# Redesigning a minibinder against a site-specific integrase

The target is a site-specific integrase from a Marine Group I thaumarchaeote.

Target sequence: MGKNTMNTGFSDEDWLNKLERKSNSSRTRTVAKTSLKTFDLFCQNQGLSREEVIKQYHIWYNPKPNPDELVRPDMESICLSLDRFVDFMTKEHEIDGQLIKKKSFKPIVVYFGFVKSYLRICHKIKISIDDIKDFVTFPTQRKKAR

Starting binder sequence: MSEREKETVEYIKDFIKAMAEADEDEEAIKIFLRLWFDDDEEDLREEALKQYRKERKKRKKKKKKKKKKKKKKKKK

Predicted complex (target, then binder):
Amino acid sequence: MGKNTMNTGFSDEDWLNKLERKSNSSRTRTVAKTSLKTFDLFCQNQGLSREEVIKQYHIWYNPKPNPDELVRPDMESICLSLDRFVDFMTKEHEIDGQLIKKKSFKPIVVYFGFVKSYLRICHKIKISIDDIKDFVTFPTQRKKAR
Amino acid sequence: MSEREKETVEYIKDFIKAMAEADEDEEAIKIFLRLWFDDDEEDLREEALKQYRKERKKRKKKKKKKKKKKKKKKKK
Repeated sequence: MGKNTMNTGFSDEDWLNKLERKSNSSRTRTVAKTSLKTFDLFCQNQGLSREEVIKQYHIWYNPKPNPDELVRPDMESICLSLDRFVDFMTKEHEIDGQLIKKKSFKPIVVYFGFVKSYLRICHKIKISIDDIKDFVTFPTQRKKAR
Repeated sequence: MSEREKETVEYIKDFIKAMAEADEDEEAIKIFLRLWFDDDEEDLREEALKQYRKERKKRKKKKKKKKKKKKKKKKK
């Protein structure tokens, strides 16, 4: 009796099918699915479901009107949560007895990109590169020891 | 391009360099660029893809040069 009724947009399967048709690649679908699972583990590590985390993103994305000031989305709060998702991926975790390996730079950037796509397509939350640049820090493979 | 757009391409360029060093599959790069750039940013995606192709050519040239140096050292 599994349901996707808590989402406000496309289901996961609809998004995965769309990605597969657009790319003509089952590997793209597989990586996208892994990206969402990794995001679910991040949410679970905070004691939350994906739906609860995205509900908070919606609150930040759609702030209450204020007649005295121009109202706009709180992209900093959304991106700081996604910065914690990047940080989560750089570290090893144990969740429900399963070891979750830390990720190197390339998977982190790719998984982040799929989560960004998922938020835009399935939940109508658009996050620009400018927002990411200001608030999200990615590891690099070329970092030198200090 | 505007100054903002130049900064955005420069930001993505480091990701492209890292991906070129680790994975030279151009189809993977095209997917990455579609995920990161919005649908209305085609010019920026095309510029970033040009940078990837340049970087890939540099890496192939560098690999050939390294192999030539290794052969010289083995002869000694």

Every structure and binding outcome described here comes from computational prediction, not measurement.

## T8R

The first candidate, T8R in the binder's first helix, is predicted to be beneficial. Thr8 rests against target Ile129 and hydrogen-bonds to target Asp130. Arginine keeps the Ile129 contact and makes a salt bridge with Asp130, so charge pairing probably explains the gain. This candidate becomes the template, the best design so far, on which further changes are made.

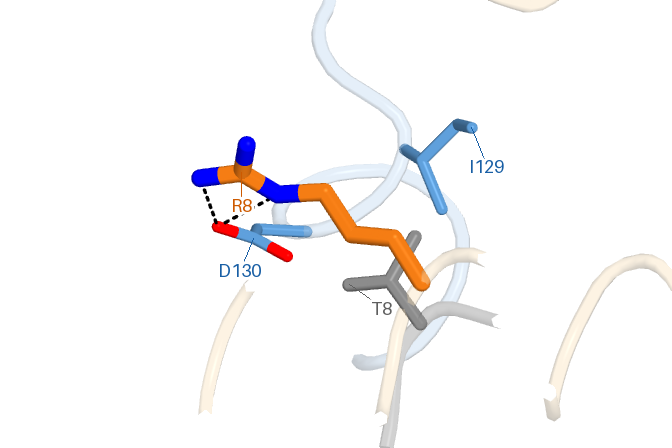
T8R beside target Ile129 and Asp130, with the old side chain in gray, the new one in orange and target residues in blue. Each close-up shows one of several predicted models, with close polar atoms joined by dashes; the text counts only contacts that most of the models share.

## A28E

In helix 2, A28E is predicted to be neutral. Alanine has no stable partner, whereas glutamate forms a salt bridge with target Arg27. Meanwhile, binder Arg4 loses its packing against target Asp130, perhaps offsetting the new pair. The template stays as it is.

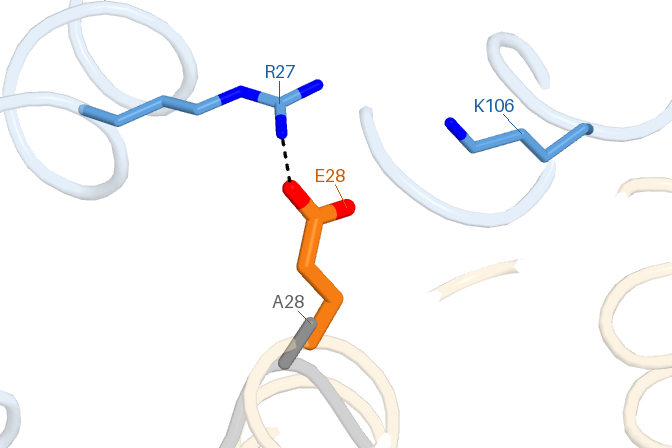
A28E with target Arg27 and Lys106.

## E24D

Shortening a loop side chain with E24D gives a poorer predicted binder. Glu24 lies against target Lys106 and pairs with its charge. Aspartate keeps both interactions and adds a salt bridge to target Arg27, so the contacts do not explain the decline.

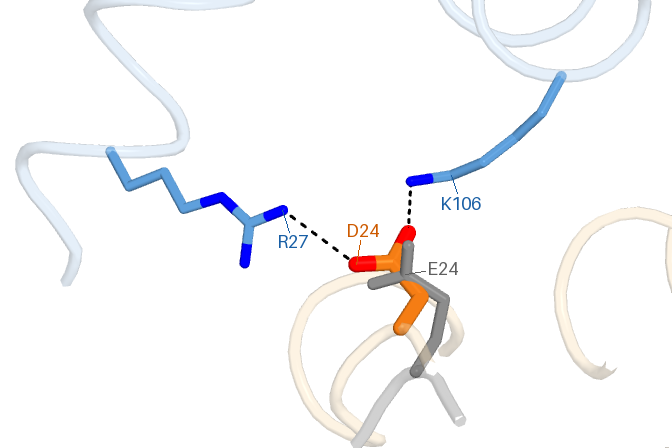
E24D with target Arg27 and Lys106.

## A22E

A22E, in helix 1, is predicted to be strongly deleterious. Alanine only grazes target Lys106, while glutamate packs against it and hydrogen-bonds to target Gln141. Farther along the helix, however, binder Arg4 and Ile12 lose their holds on target Asp130 and Ile129. The larger side chain may shift the whole helix.

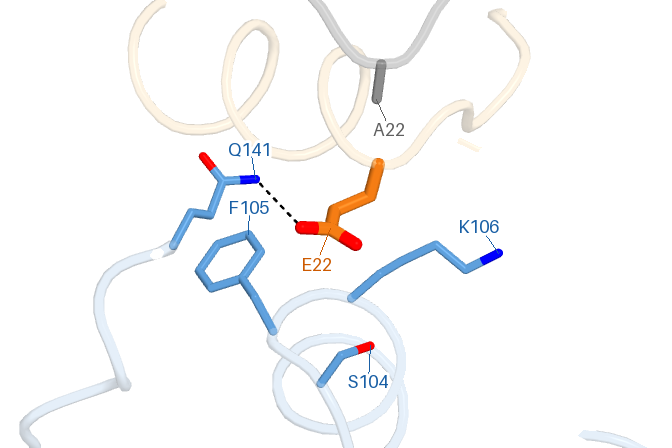
A22E near target Phe105, Lys106 and Gln141, with the old binder laid onto the new pose.

## L35F

With L35F in helix 2, the candidate is a much poorer predicted binder. Leu35 sits against target Gly113 and Phe114, and its backbone hydrogen-bonds to target Lys116. The phenylalanine version cannot be placed reliably, possibly because a rigid ring is too bulky so close to the target helix.

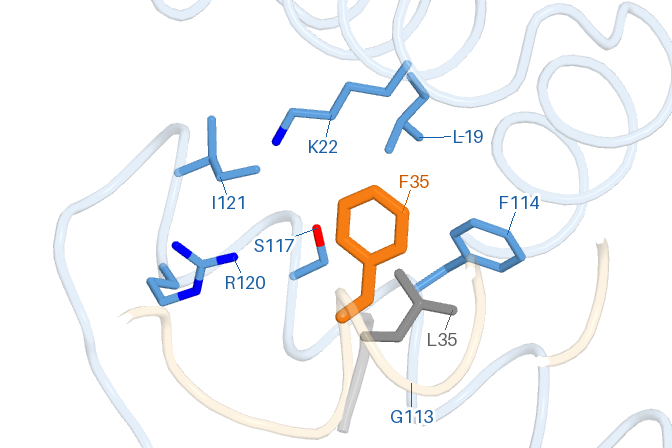
L35F among target residues including Gly113, Phe114 and Ser117.

## R4E

Reversing a charge in helix 1 with R4E is predicted to be deleterious. Arg4 packs and forms a salt bridge with target Asp130, but glutamate finds no lasting contact. Repulsion between the two acidic groups is a likely cause.

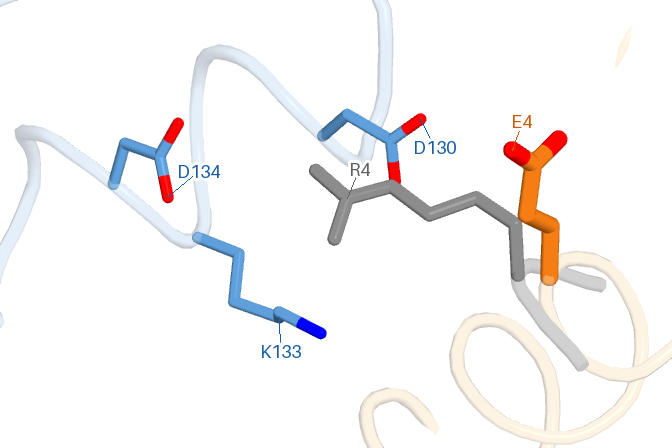
R4E with target Asp130, Lys133 and Asp134.

## F37L

F37L, in the loop after helix 2, yields a poorer predicted binder. Phenylalanine leans on target Ile129, which leucine hardly reaches, and neighboring binder Trp36 loses its backbone hydrogen bond to target Lys116. The larger ring may both cover Ile129 and steady the loop.

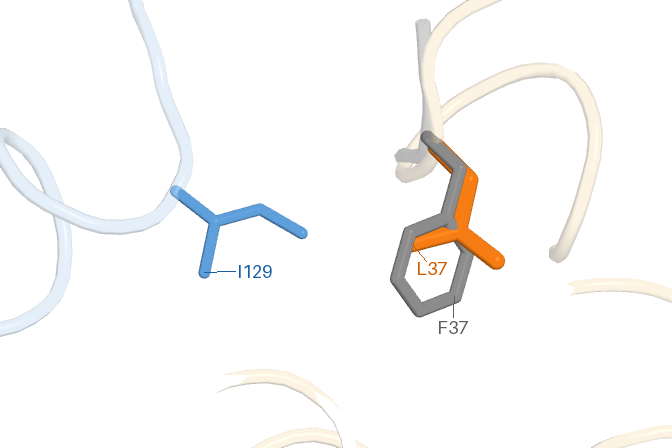
F37L beside target Ile129.

## Y11A/E21A

Together, the helix 1 changes Y11A/E21A are predicted to be strongly deleterious. Tyr11 lies across target Ile129 and Lys133, while Glu21 just brushes target Gln141. With both trimmed, no dependable binding arrangement emerges. Losing the tyrosine's broad surface is a plausible cause, but the changes are not tested separately.

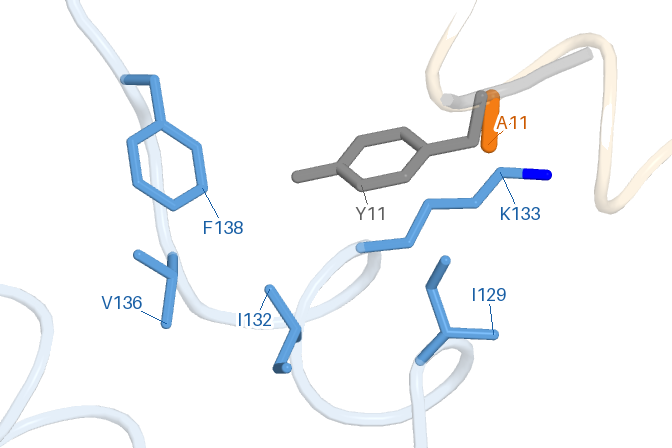
Y11A with target residues including Ile129, Ile132 and Lys133.

## E24V

The loop change E24V is predicted to be deleterious. Valine still touches target Lys106 but cannot form glutamate's salt bridge. Since aspartate keeps that bridge and also falls short, this position seems to favor glutamate's length as well as its charge.

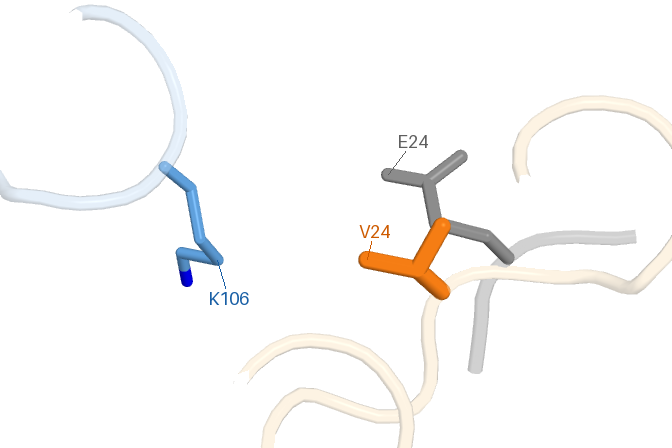
E24V beside target Lys106.

## A18T

A18T in helix 1 makes a far poorer predicted binder. Ala18 nestles against target Phe105 and Gln141, and with threonine the binder's position becomes uncertain. A branched side chain may crowd this spot, and threonine also favors helices less than alanine does.

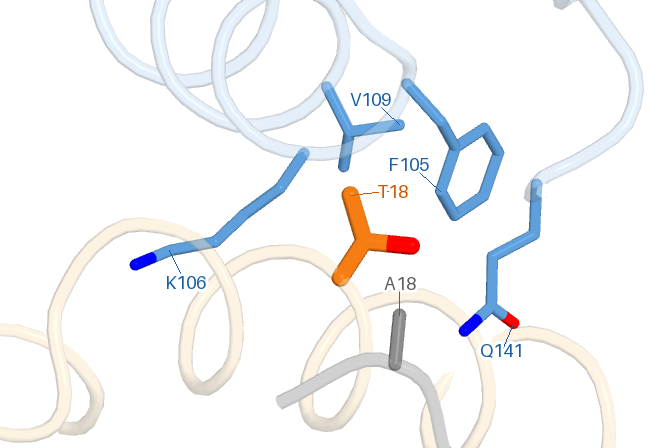
A18T near target Phe105, Lys106, Val109 and Gln141, with the variant laid onto the earlier design's pose.

## I16L/A28E

The combination I16L/A28E is predicted to be beneficial. Glu28 again makes the salt bridge to target Arg27 that alanine cannot, while position 16, in helix 1, has no steady target contact with either residue. A28E alone is neutral on the same template, which suggests that Leu16 contributes, by itself or jointly, perhaps through the binder's internal packing. Both changes join T8R in the template.

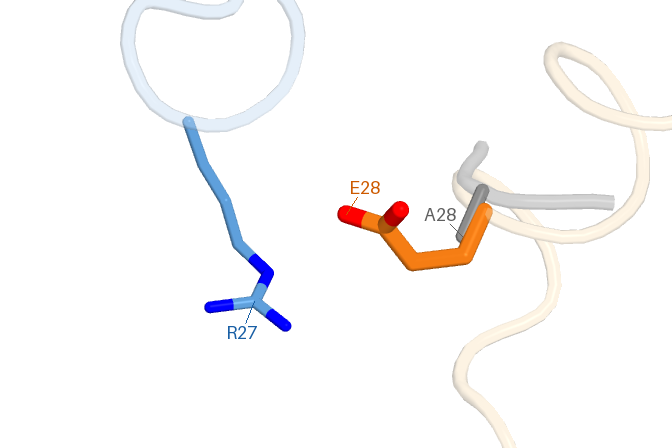
A28E beside target Arg27.

## F15A/E24D

F15A/E24D produces a much poorer predicted binder. Phe15, in helix 1, spans target Phe105, Val109 and Phe138, whereas alanine reaches only Phe105. In the loop, Asp24 retains glutamate's contacts with target Lys106. Lost hydrophobic packing probably matters, though E24D alone is deleterious on the earlier template and may share the blame.

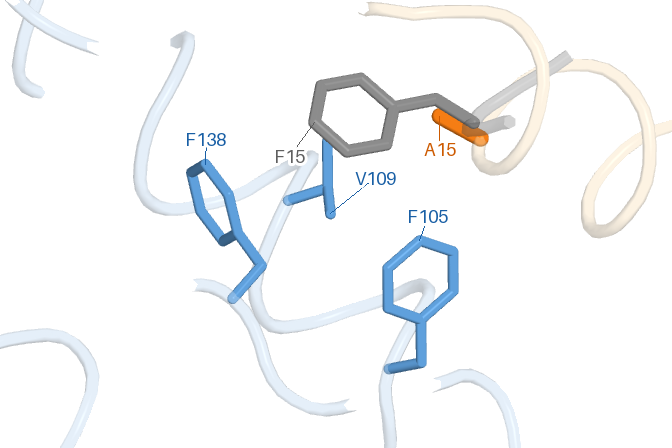
F15A with target Phe105, Val109 and Phe138.

## K69G

K69G, in helix 3, is predicted to be neutral. Neither lysine nor glycine engages the target, which fits a position away from the interface. The template keeps Lys69.

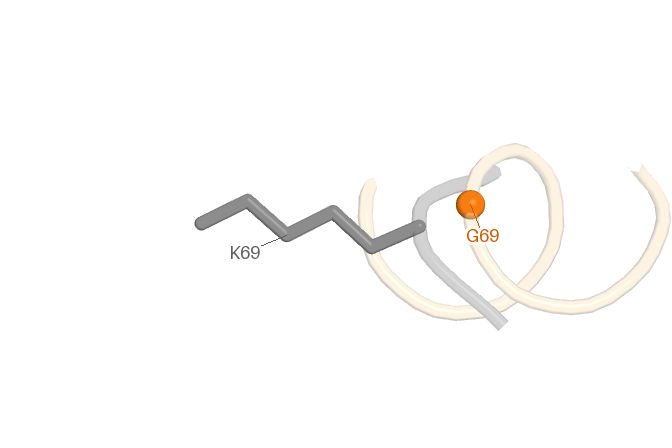
K69G with the old binder laid onto the new pose and no target residue close enough to draw.

## Y11L/D39W

Making Y11L/D39W is predicted to be strongly deleterious. In the template, Tyr11 covers target Ile129 and Lys133, and loop residue Asp39 forms a salt bridge with target Arg120. The candidate has no trustworthy placement on the target. The missing tyrosine ring, the missing charge or tryptophan's bulk could each be responsible.

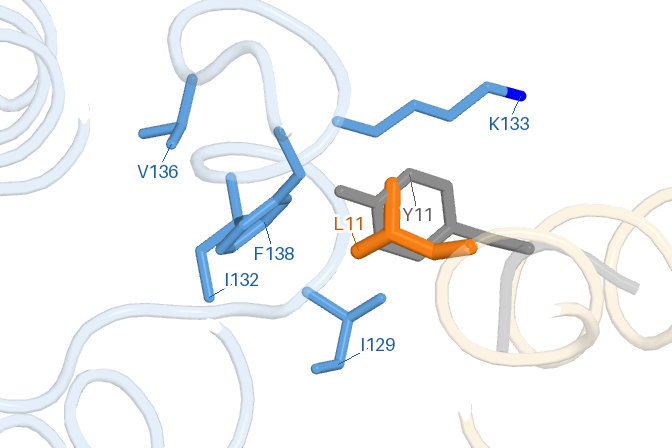
Y11L with target residues including Ile129, Ile132 and Lys133.

## F15A

On its own, F15A gives a far poorer predicted binder. Alanine again keeps target Phe105 but loses Val109 and Phe138, and binder Ile12 and Asp39 let go of target Ile129 and Arg120. Removing the ring is thus enough for a large decline without E24D, suggesting that Phe15 anchors the binder on this hydrophobic patch.

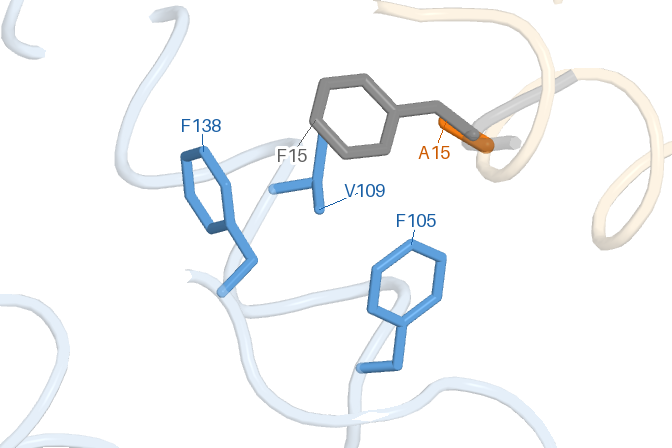
F15A beside target Phe105, Val109 and Phe138.

## D39E

Lengthening a loop side chain with D39E is predicted to be strongly deleterious. The salt bridge moves from target Arg120 to target Lys22, while binder Glu7, Arg8 and Ile12 each lose an interaction. The charge is unchanged, but the switch of partner may pull helix 1 out of position.

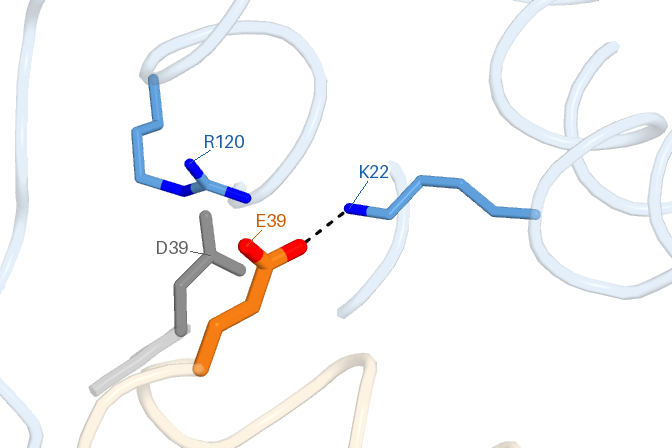
D39E with target Lys22 and Arg120.

## L35N

With L35N in helix 2, the candidate is a better predicted binder. Asparagine preserves leucine's contacts with target Gly113, Phe114 and Lys116 and adds packing against Ser117. Binder Ile31 and Phe32 also gain target Phe114 and Val110, respectively, although binder Trp36 stops packing against target Val109. Given the phenylalanine result, a compact polar residue may let this helix settle more closely. L35N enters the template.

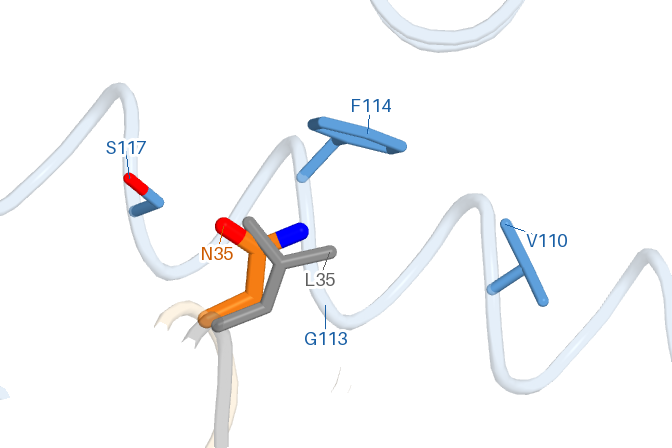
L35N with target Val110, Gly113, Phe114 and Ser117.

## F15P

F15P is predicted to be strongly deleterious. The ring that covers target Phe105, Val109 and Phe138 is gone, and the modelled complex becomes unreliable. As with alanine, lost packing is a likely cause, and proline may also distort helix 1 because it cannot donate a backbone hydrogen bond.

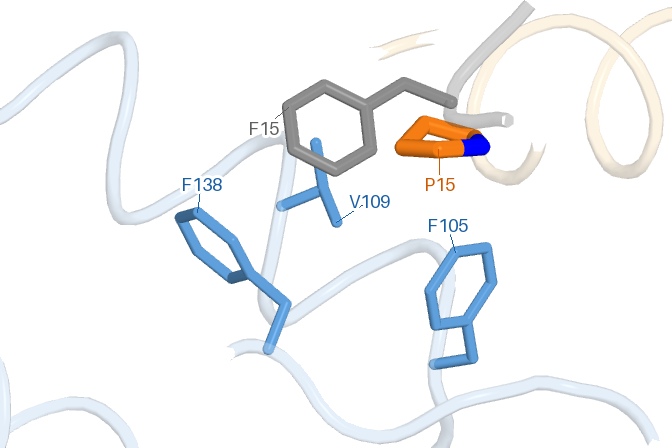
F15P with target Phe105, Val109 and Phe138.

## I31T/K66L

The pair I31T/K66L is predicted to be neutral. In helix 2, threonine keeps isoleucine's contacts with target Thr28 and Phe114 but loses Ser23. Position 66, in helix 3, stays out of steady contact either way. The Ser23 contact appears dispensable here, and neither change is kept.

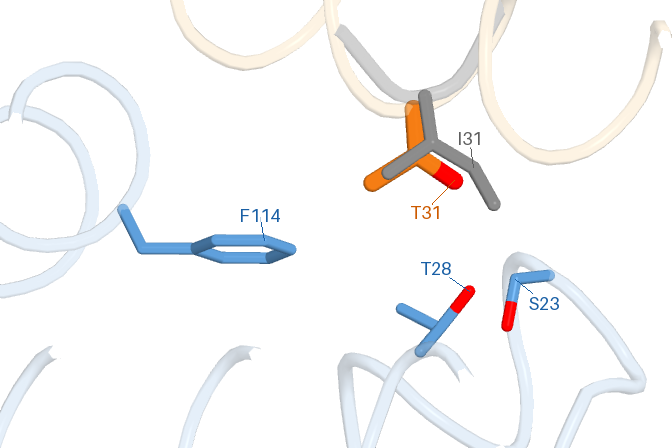
I31T with target Ser23, Thr28 and Phe114.

## The final design: T8R/I16L/A28E/L35N

The best design carries T8R/I16L/A28E/L35N. It is a far better predicted binder than the starting design, and its interface is modelled with confidence.

Final binder sequence: MSEREKERVEYIKDFLKAMAEADEDEEEIKIFLRNWFDDDEEDLREEALKQYRKERKKRKKKKKKKKKKKKKKKKK

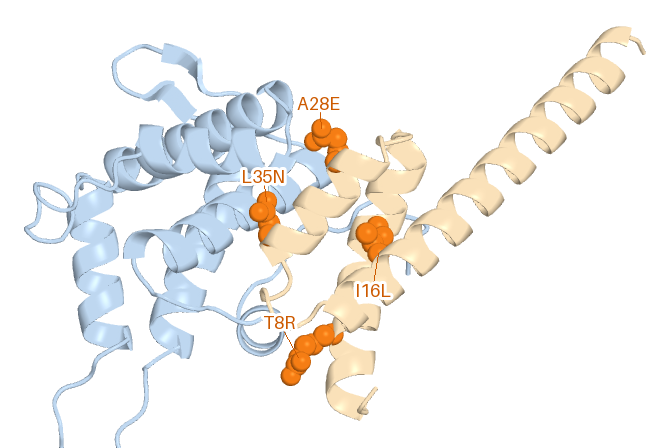
The final complex, with the target in pale blue, the binder in pale orange and side chains that differ from the start as orange spheres.

## What this target wants from a binder

The predictions favor an aromatic core. Binder Phe15 covers target Phe105, Val109 and Phe138, while binder Tyr11 and Phe37 meet target Ile129. Binder Trp36, never varied, rests against target Phe112, Gly113, Ile132 and Phe138. Beside this core, compact side chains fare best: alanine at binder positions 18 and 22, and asparagine at 35.

Around it, the predictions favor complementary charges of suitable length. Binder Arg4 and Arg8 pair with target Asp130, and binder Glu24 and Asp39 with target Lys106 and Arg120, respectively. Binder Glu28 pairs with target Arg27, though a gain appears only alongside Leu16.

The changes to avoid, by these predictions, are shrinking the aromatic residues at 15 and 37 (and probably 11), adding bulk at 18, 22 or 35, and giving up the charge at 4 or 24. Even exchanging aspartate and glutamate at 24 or 39 is disfavored.